Student: The target is a DUF3221 domain-containing protein from Longimicrobium sp.

Target sequence: MNRMWILLAAALAAGCGMPSAATLPDEAPSIEGTIQQSSAILAGRRILVEATTPVAGREPAAYITVLPGADVLAGSGETVVRASADELVAGARVRVWFTGPVAESLPVQATAGPVLILR

Starting antibody Fv, with VH and VL each numbered sequentially: VH: EVQLVESGGGLVQPGGSLRLSCVASGFTPGYHEDNWVRQAPGKGLEWLSYISESGIVTYYADSVKGRFTISRDNAKNSMYLQMNSLRAEDTAVYYCVRSRNNFLSGVFAIYFESWGQGTLVTVSS VL: DIVMTQSPLSLPVTPGEPASISCRSSQSLLFLGGNFLDWYLQKPGQSPQLLIYLASNRFSGVPDRFSGSGSGTDFTLKISRVEAEDVGVYYCMQGVKGYTFGQGTRLEIK

Predicted structure:
Amino acid sequence: MNRMWILLAAALAAGCGMPSAATLPDEAPSIEGTIQQSSAILAGRRILVEATTPVAGREPAAYITVLPGADVLAGSGETVVRASADELVAGARVRVWFTGPVAESLPVQATAGPVLILR
Amino acid sequence: EVQLVESGGGLVQPGGSLRLSCVASGFTPGYHEDNWVRQAPGKGLEWLSYISESGIVTYYADSVKGRFTISRDNAKNSMYLQMNSLRAEDTAVYYCVRSRNNFLSGVFAIYFESWGQGTLVTVSS
Amino acid sequence: DIVMTQSPLSLPVTPGEPASISCRSSQSLLFLGGNFLDWYLQKPGQSPQLLIYLASNRFSGVPDRFSGSGSGTDFTLKISRVEAEDVGVYYCMQGVKGYTFGQGTRLEIK
């Protein structure tokens, strides 16, 4: 019964304009919390996220730039779908994975990789 | 325009405690974050602590971590600094400071926009 | 820890003349396209006030005779024509890793 888990190769044709499957990184998010502030900017959106519960070794808050190409997803963590960055508003609960360098200001400043809106 | 007024300074012996208060009045548009900064007599400025608008997120300078606790009560437009295990080197004027973020293209500009007039803490035998 | 070093520490100036204050950091303050360096003025008997943020942006209400420049580790505050009201102590502050002020530069009218 080892042949029933053939992954669909259709995603390899994504260079032909097929949307990518919605997936999240395997590693823990860089921050999980509530958006306290959100503003549209010329090229994307900026949000302030505060962690819901302080966790040693995680950032307690972050100023995050969400570029237009960032993967914005929504779901309960088991199933996710694509969502609009316009849903990244104050009060939304999110998990964010940072990409690129992080400024160590108070709070930190980072750029979003994937963003998950918790519904 | 916001106005910040500190109170609670005074003379205390080493090892003692004080609680500083900062009351905000006037209008602060948008999200705001509050800080404590001190200045020893004849010396420069030292940032001590930060608290988010929600009160959930705090940061401390190493010089005061474990001895000082920042808190806020938004219903009273107030912020507090509980200072324990005071030392002679804590003698300073203490300012409450409201910071503001300004979302410029490319970076968040976070700066200390509003300062109170300060309250003097003297730690001496 | 980032060390902020100002020079000079004392700056006597004749009114109407230019002034220049240097601030150097032990680490680059350039990050994500911005220089995380502010300038503050503390006039005699007053609380500090913001002059310049992100190295070169004048805060609202600050006269245009004040200008900031520099990048990375070396920054300068210039006053094109010093006025009597400019007397006080000028502090630079880094915001890239916590907050650290320079030692201050006392500007005096001679």
């Amino acid at each position: 019964m080892n042949r029933m888990w053939i992954l669909l190769a259709a995603a390899l044709a994504a260079g032909c304009g097929m949307p990518s499957a919605a997936t999240l990184p395997d590693e823990a998010p860089s921050i999980e919390g509530t958006i306290q502030q959100s503003s549209a900017i010329l090229a994307g959106r900026r949000i302030l996220v505060e962690a819901t519960t302080p966790v040693a070794g995680r950032e307690p808050a972050a100023y995050i730039t969400v570029l237009p190409g960032a993967d914005v997803l929504a779901g309960s963590g088991e199933t996710v779908v694509r969502a609009s960055a316009d849903e990244l508003v104050a009060g939304a609960r999110v998990r964010v994975w940072f990409t690129g360098p992080v400024a160590e200001s108070l709070p930190v400043q980072a750029t979003a990789g994937p963003v998950l809106i918790l519904r | 325009e916001v106005q910040l007024v500190e109170s609670g300074g005074g003379l205390v012996q080493p090892g003692g405690s004080l609680r500083l208060s900062c009351v905000a009045s006037g209008f602060t548009p948008g999200y705001h974050e509050d800080n404590w900064v001190r200045q020893a007599p004849g010396k420069g400025l030292e940032w001590l602590s930060y608290i988010s608008e929600s009160g959930i997120v705090t940061y401390y300078a190493d010089s005061v971590k474990g001895r000082f606790t920042i808190s806020r009560d938004n219903a009273k437009n107030s912020m507090y600094l509980q200072m324990n295990s005071l030392r002679a080197e804590d003698t300073a004027v203490y300012y409450c400071v409201r910071s503001r973020n300004n979302f410029l293209s490319g970076v968040f500009a976070i700066y200390f926009e509003s300062w109170g007039q300060g309250t003097l803490v003297t730690v001496s035998s | 820890d980032i060390v902020m070093t100002q020079s000079p520490l004392s700056l006597p100036v004749t009114p109407g003349e230019p002034a220049s204050i240097s601030c150097r950091s032990s680490q680059s303050l350039l990050f994500l396209g911005g220089n995380f360096l502010d300038w503050y003025l503390q006039k005699p008997g007053q609380s500090p006030q913001l002059l310049i943020y992100l190295a070169s942006n004048r805060f609202s209400g600050v006269p245009d005779r004040f200008s900031g420049s520099g990048s990375g580790t070396d920054f300068t505050l210039k006053i094109s024509r010093v006025e009597a009201e400019d007397v006080g102590v000028y502090y630079c502050m880094q915001g890239v890793k916590g907050y650290t002020f320079g030692q201050g530069t006392r500007l005096e009218i001679k």

Tutor: Every structure and outcome here comes from a computational prediction, with no binding measurements behind it.

Student: What does VH L104S do?

Tutor: Predicted affinity is essentially unchanged, so the starting design remains the current lead. In CDR-H3, L104 hydrogen-bonds to target R46 through its backbone, while serine makes no lasting contact. Both the leucine and that bond appear dispensable.

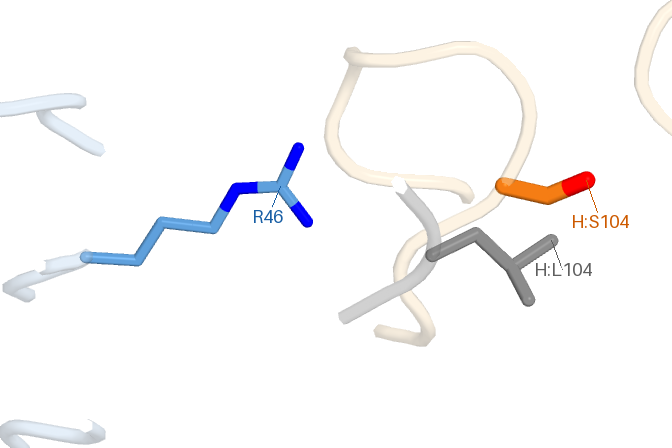
VH L104S near target R46, with the old side chain in gray, the new one in orange and the target in blue. Each close-up shows one of several predicted models, with close polar atoms joined by dashes; some don't hold up in repeat predictions, and the text doesn't count them.

Student: What about VH F103Y/I110V?

Tutor: This variant ranks lower and is set aside. In CDR-H3, F103 rests against target Q37, S39, R46 and Y63, whereas tyrosine meets I41 and R46. Valine at VH 110 keeps the contact with target Y63. Either the added hydroxyl or the shorter aliphatic side chain could be responsible.

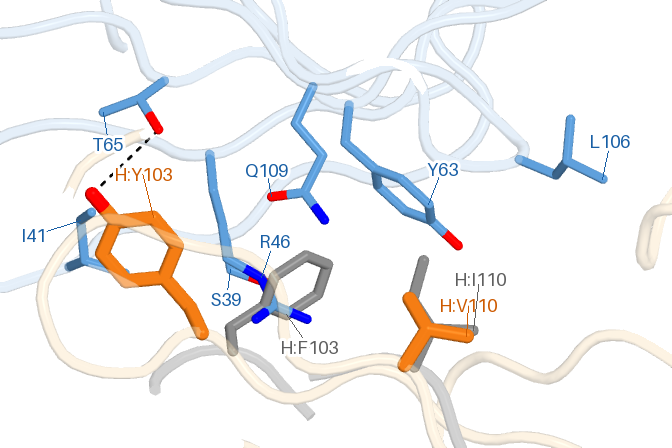
VH F103Y/I110V, with target residues including S39, I41, R46 and Y63.

Student: And VH Y59L/S105D?

Tutor: Predicted affinity decreases sharply. The ring of Y59, in CDR-H2, lies against target P60, L106 and P107, but leucine reaches only L106. In CDR-H3, S105 grazes target R46, and aspartate finds no stable partner. VH F103 also picks up target I41. Losing ring packing against the prolines is a plausible cause, though this pair cannot establish it.

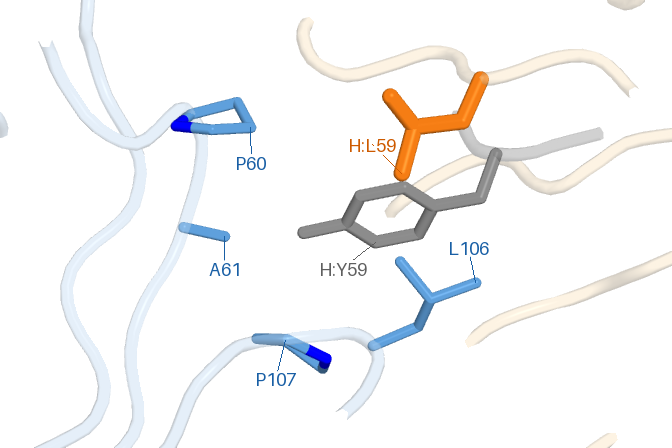
VH Y59L beside target P60, A61, L106 and P107.

Student: How does VH S105W fare?

Tutor: It is predicted to impair binding. Serine's faint touch on target R46 disappears, and tryptophan forms no persistent contact, although VH F103 again gains target I41. These small changes do not clearly explain the decline.

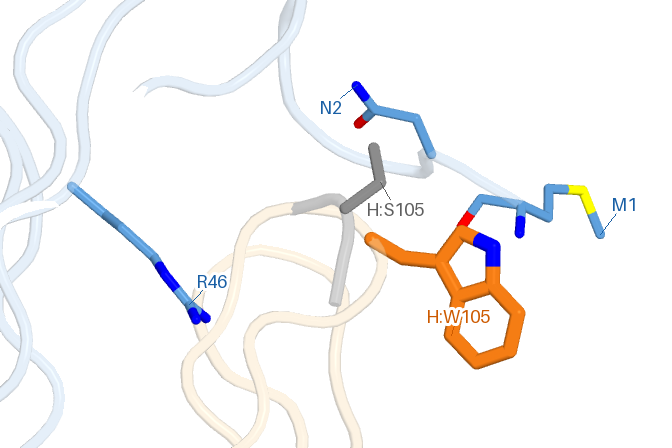
VH S105W with target M1, N2 and R46.

Student: What happens with VH E33L/F103W/I110T?

Tutor: It ranks far lower. In the current lead, E33 of CDR-H1 hydrogen-bonds to target Y63, and VH F103 and I110 both press against that same tyrosine. The variant cannot be placed reliably on the target, so its contacts are unknown. Disturbing both polar and nonpolar partners of Y63 may be too much, but no single replacement can be blamed.

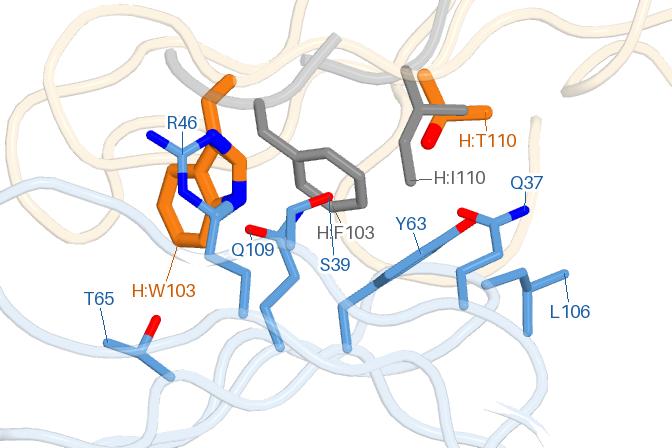
VH F103W/I110T, with target residues including Q37, R46 and Y63.

Student: And VH F108K with VL L32Y?

Tutor: Together they are predicted to impair binding severely. In CDR-H3, F108 nestles against target R46, Y63 and Q109. Lysine keeps the backbone hydrogen bond to Q109 but packs only against Y63, which VH I110 no longer touches. In CDR-L1, the new tyrosine gives up target A103, stays against Q109 and hydrogen-bonds to the backbone of P101 and Q109. Trading a ring for a positive charge near target R46 looks unfavorable, though its effect is not isolated.

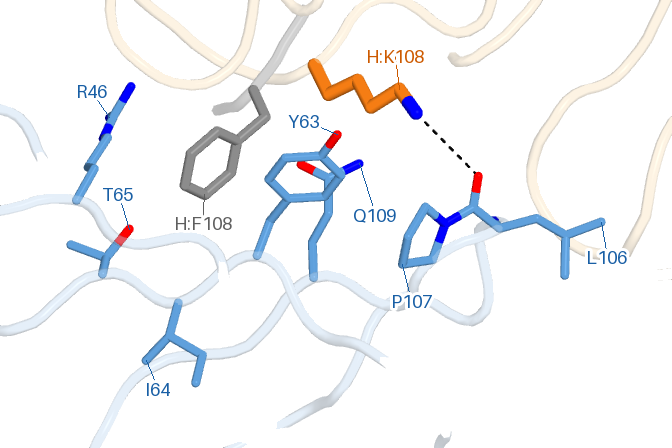
VH F108K amid target residues including R46, Y63 and Q109.

Student: What does VH Y59L do alone?

Tutor: Predicted affinity decreases steeply, and no dependable binding arrangement emerges. This replacement is therefore damaging even without VH S105D. Leucine probably cannot match the broad, flat surface that tyrosine offers target P60, L106 and P107.

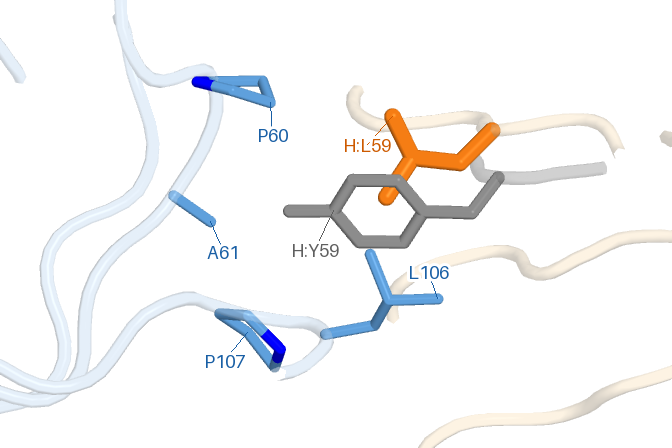
VH Y59L with target P60, A61, L106 and P107.

Student: How about VH S54K/L104Q with VL K97N?

Tutor: That variant ranks much lower. In CDR-H2, S52 and S54 both hydrogen-bond to target E50. Lysine engages target Q36 instead, and the S52 bond vanishes too. VH Q104 lacks the backbone bond to target R46, while VL 97 only brushes target E104 before and after. Since VH L104S loses the same R46 bond harmlessly, disruption around target E50 is the likelier cause.

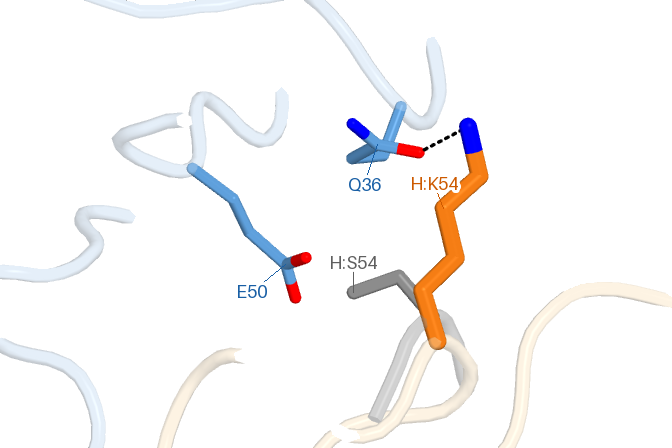
VH S54K near target Q36 and E50.

Student: What is the effect of VH Y50I?

Tutor: It is predicted to impair binding. This CDR-H2 tyrosine leans on target P107, whereas isoleucine merely skims L106. Aromatic rings stack well on proline, and a branched side chain seems a poor substitute here.

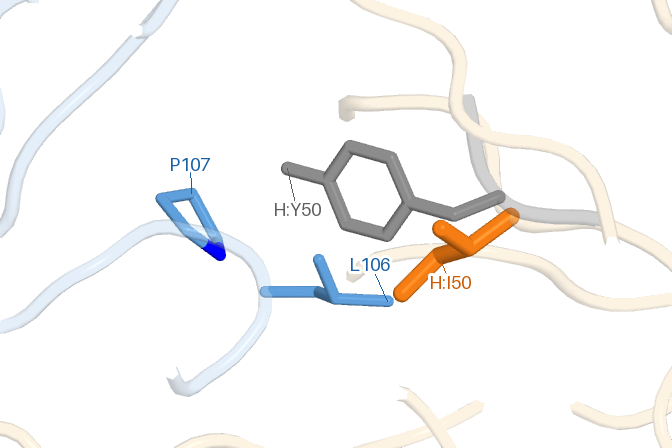
VH Y50I beside target L106 and P107.

Student: And VL F36L?

Tutor: Predicted affinity increases, and this variant becomes the current lead. In CDR-L1, F36 sits against target Q109, which leucine scarcely reaches. VL F31 takes up contact with Q109 as VL L32 loses it, VL K97 settles against target E104, and VH F103 gains target I41. The benefit may be indirect, with a smaller side chain letting its neighbors fit better.

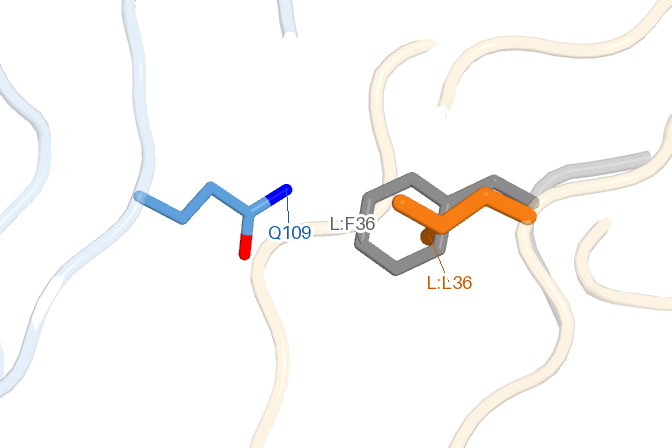
VL F36L near target Q109.

Student: What comes of adding VH S54T/N102D and VL V96I?

Tutor: The combination ranks higher, and all three are carried forward. VH T54 preserves the hydrogen bond to target E50 and adds packing against it, as a hydroxyl with an extra methyl can. VH 102 remains at the fringe of target R46, though aspartate could offer some charge attraction. In CDR-L3, I96 retains the backbone-to-backbone bonds with target E104 and S105. The credit cannot be divided among them.

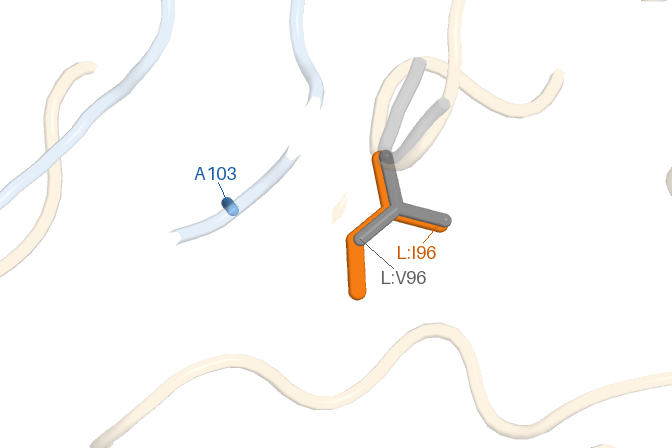
VL V96I near target A103.

Student: What about VH E53Q/F108W?

Tutor: The pair is predicted to improve binding and joins the current lead. Here VH F108 already contacts target R46, Y63, I64 and Q109. Tryptophan keeps these and the backbone bond to Q109, extends to I47 and L48, and hydrogen-bonds to the backbone of I64. VH Q53 lightly touches target E50, where glutamate had no settled contact. Meanwhile, VH N101 lets go of target Y63, and VL Y99 loses its bond to the backbone of target L106. The larger ring with its NH donor is an appealing explanation, but removing a negative charge near target E50 may also help.

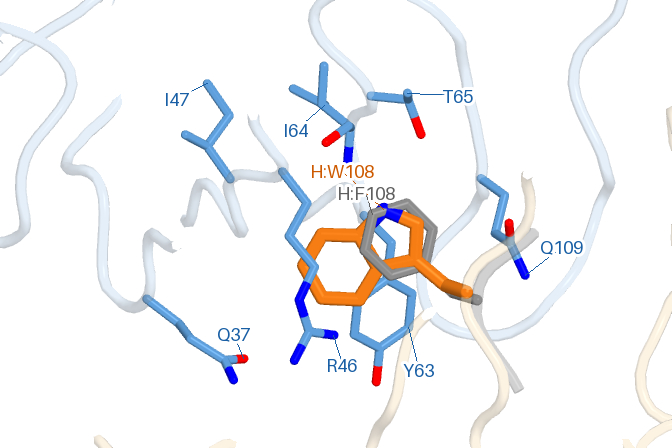
VH F108W amid target residues including R46, I47, Y63, I64 and Q109.

Student: How does VH Y31H/N101Q compare?

Tutor: It ranks about level, so the current lead stays. In CDR-H1, Y31 covers target Q36, Q37 and L48 and hydrogen-bonds to E50, and histidine holds none of these. In CDR-H3, glutamine keeps the bond to target Q37, uses its own backbone to bond to R46, and adds packing against Y63. Gains may offset losses, or VH Y31 may matter less than its contacts suggest.

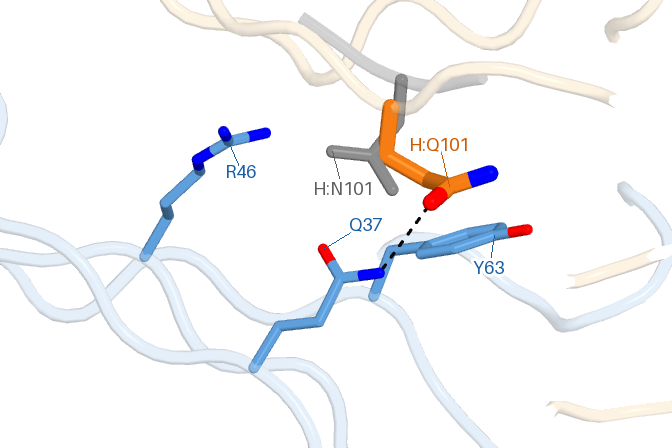
VH N101Q with target Q37, R46 and Y63.

Student: And VH E33W?

Tutor: Predicted affinity decreases. Tryptophan still hydrogen-bonds to target Y63, but packs against L48, A61 and P107 instead of that tyrosine. VH Y50 gains target L106, and VH N101 trades target R46 for Y63. VH Y59 also loses target P60 and P107, as it does when replaced by leucine. The bulky newcomer may be displacing contacts worth more than its own.

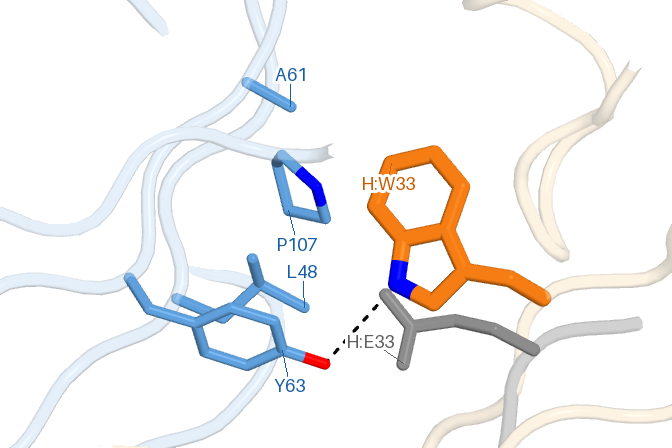
VH E33W beside target L48, A61, Y63 and P107.

Student: Which design is best overall?

Tutor: The one carrying VH E53Q/S54T/N102D/F108W and VL F36L/V96I. It ranks far higher than the start, and its interface is predicted with confidence.

Final sequence: VH: EVQLVESGGGLVQPGGSLRLSCVASGFTPGYHEDNWVRQAPGKGLEWLSYISQTGIVTYYADSVKGRFTISRDNAKNSMYLQMNSLRAEDTAVYYCVRSRNDFLSGVWAIYFESWGQGTLVTVSS VL: DIVMTQSPLSLPVTPGEPASISCRSSQSLLFLGGNLLDWYLQKPGQSPQLLIYLASNRFSGVPDRFSGSGSGTDFTLKISRVEAEDVGVYYCMQGIKGYTFGQGTRLEIK

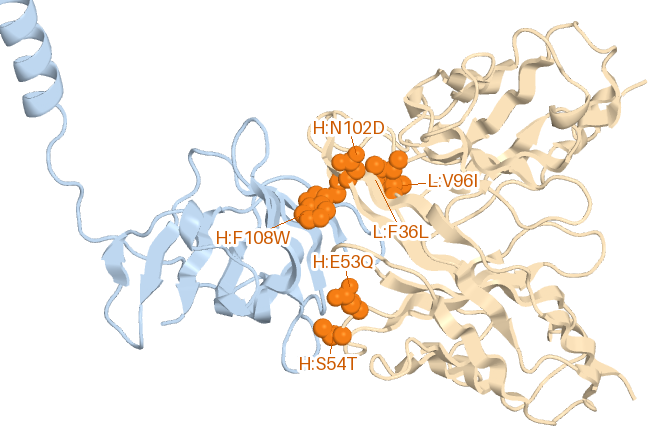
The final complex, with the target in pale blue, the binder in pale orange and side chains that differ from the start as orange spheres.

Student: So what does this target want from a binder?

Tutor: The predictions favor aromatic rings in two places. Tyrosines at VH 50 and 59 cover the target loop patch of P60, L106 and P107, and tryptophan at VH 108 lies across the strands around target R46, Y63 and Q109. Near target E50, they favor small hydroxyl side chains at VH 52 and 54, though the evidence at VH 54 and 108 comes from combined replacements and VH 52 is never varied. The preferred design also keeps VH E33 and I110 against target Y63, VH F103 against R46, and the CDR-L3 backbone paired with E104 and S105. At VL 36, leucine is favored over phenylalanine.

The predictions argue against aliphatic substitutes for those tyrosines, tryptophan at VH 33 or 105 and, less certainly, lysine at VH 54 or 108. Extra bulk seems useful only where it reaches the target while leaving the key neighboring contacts in place.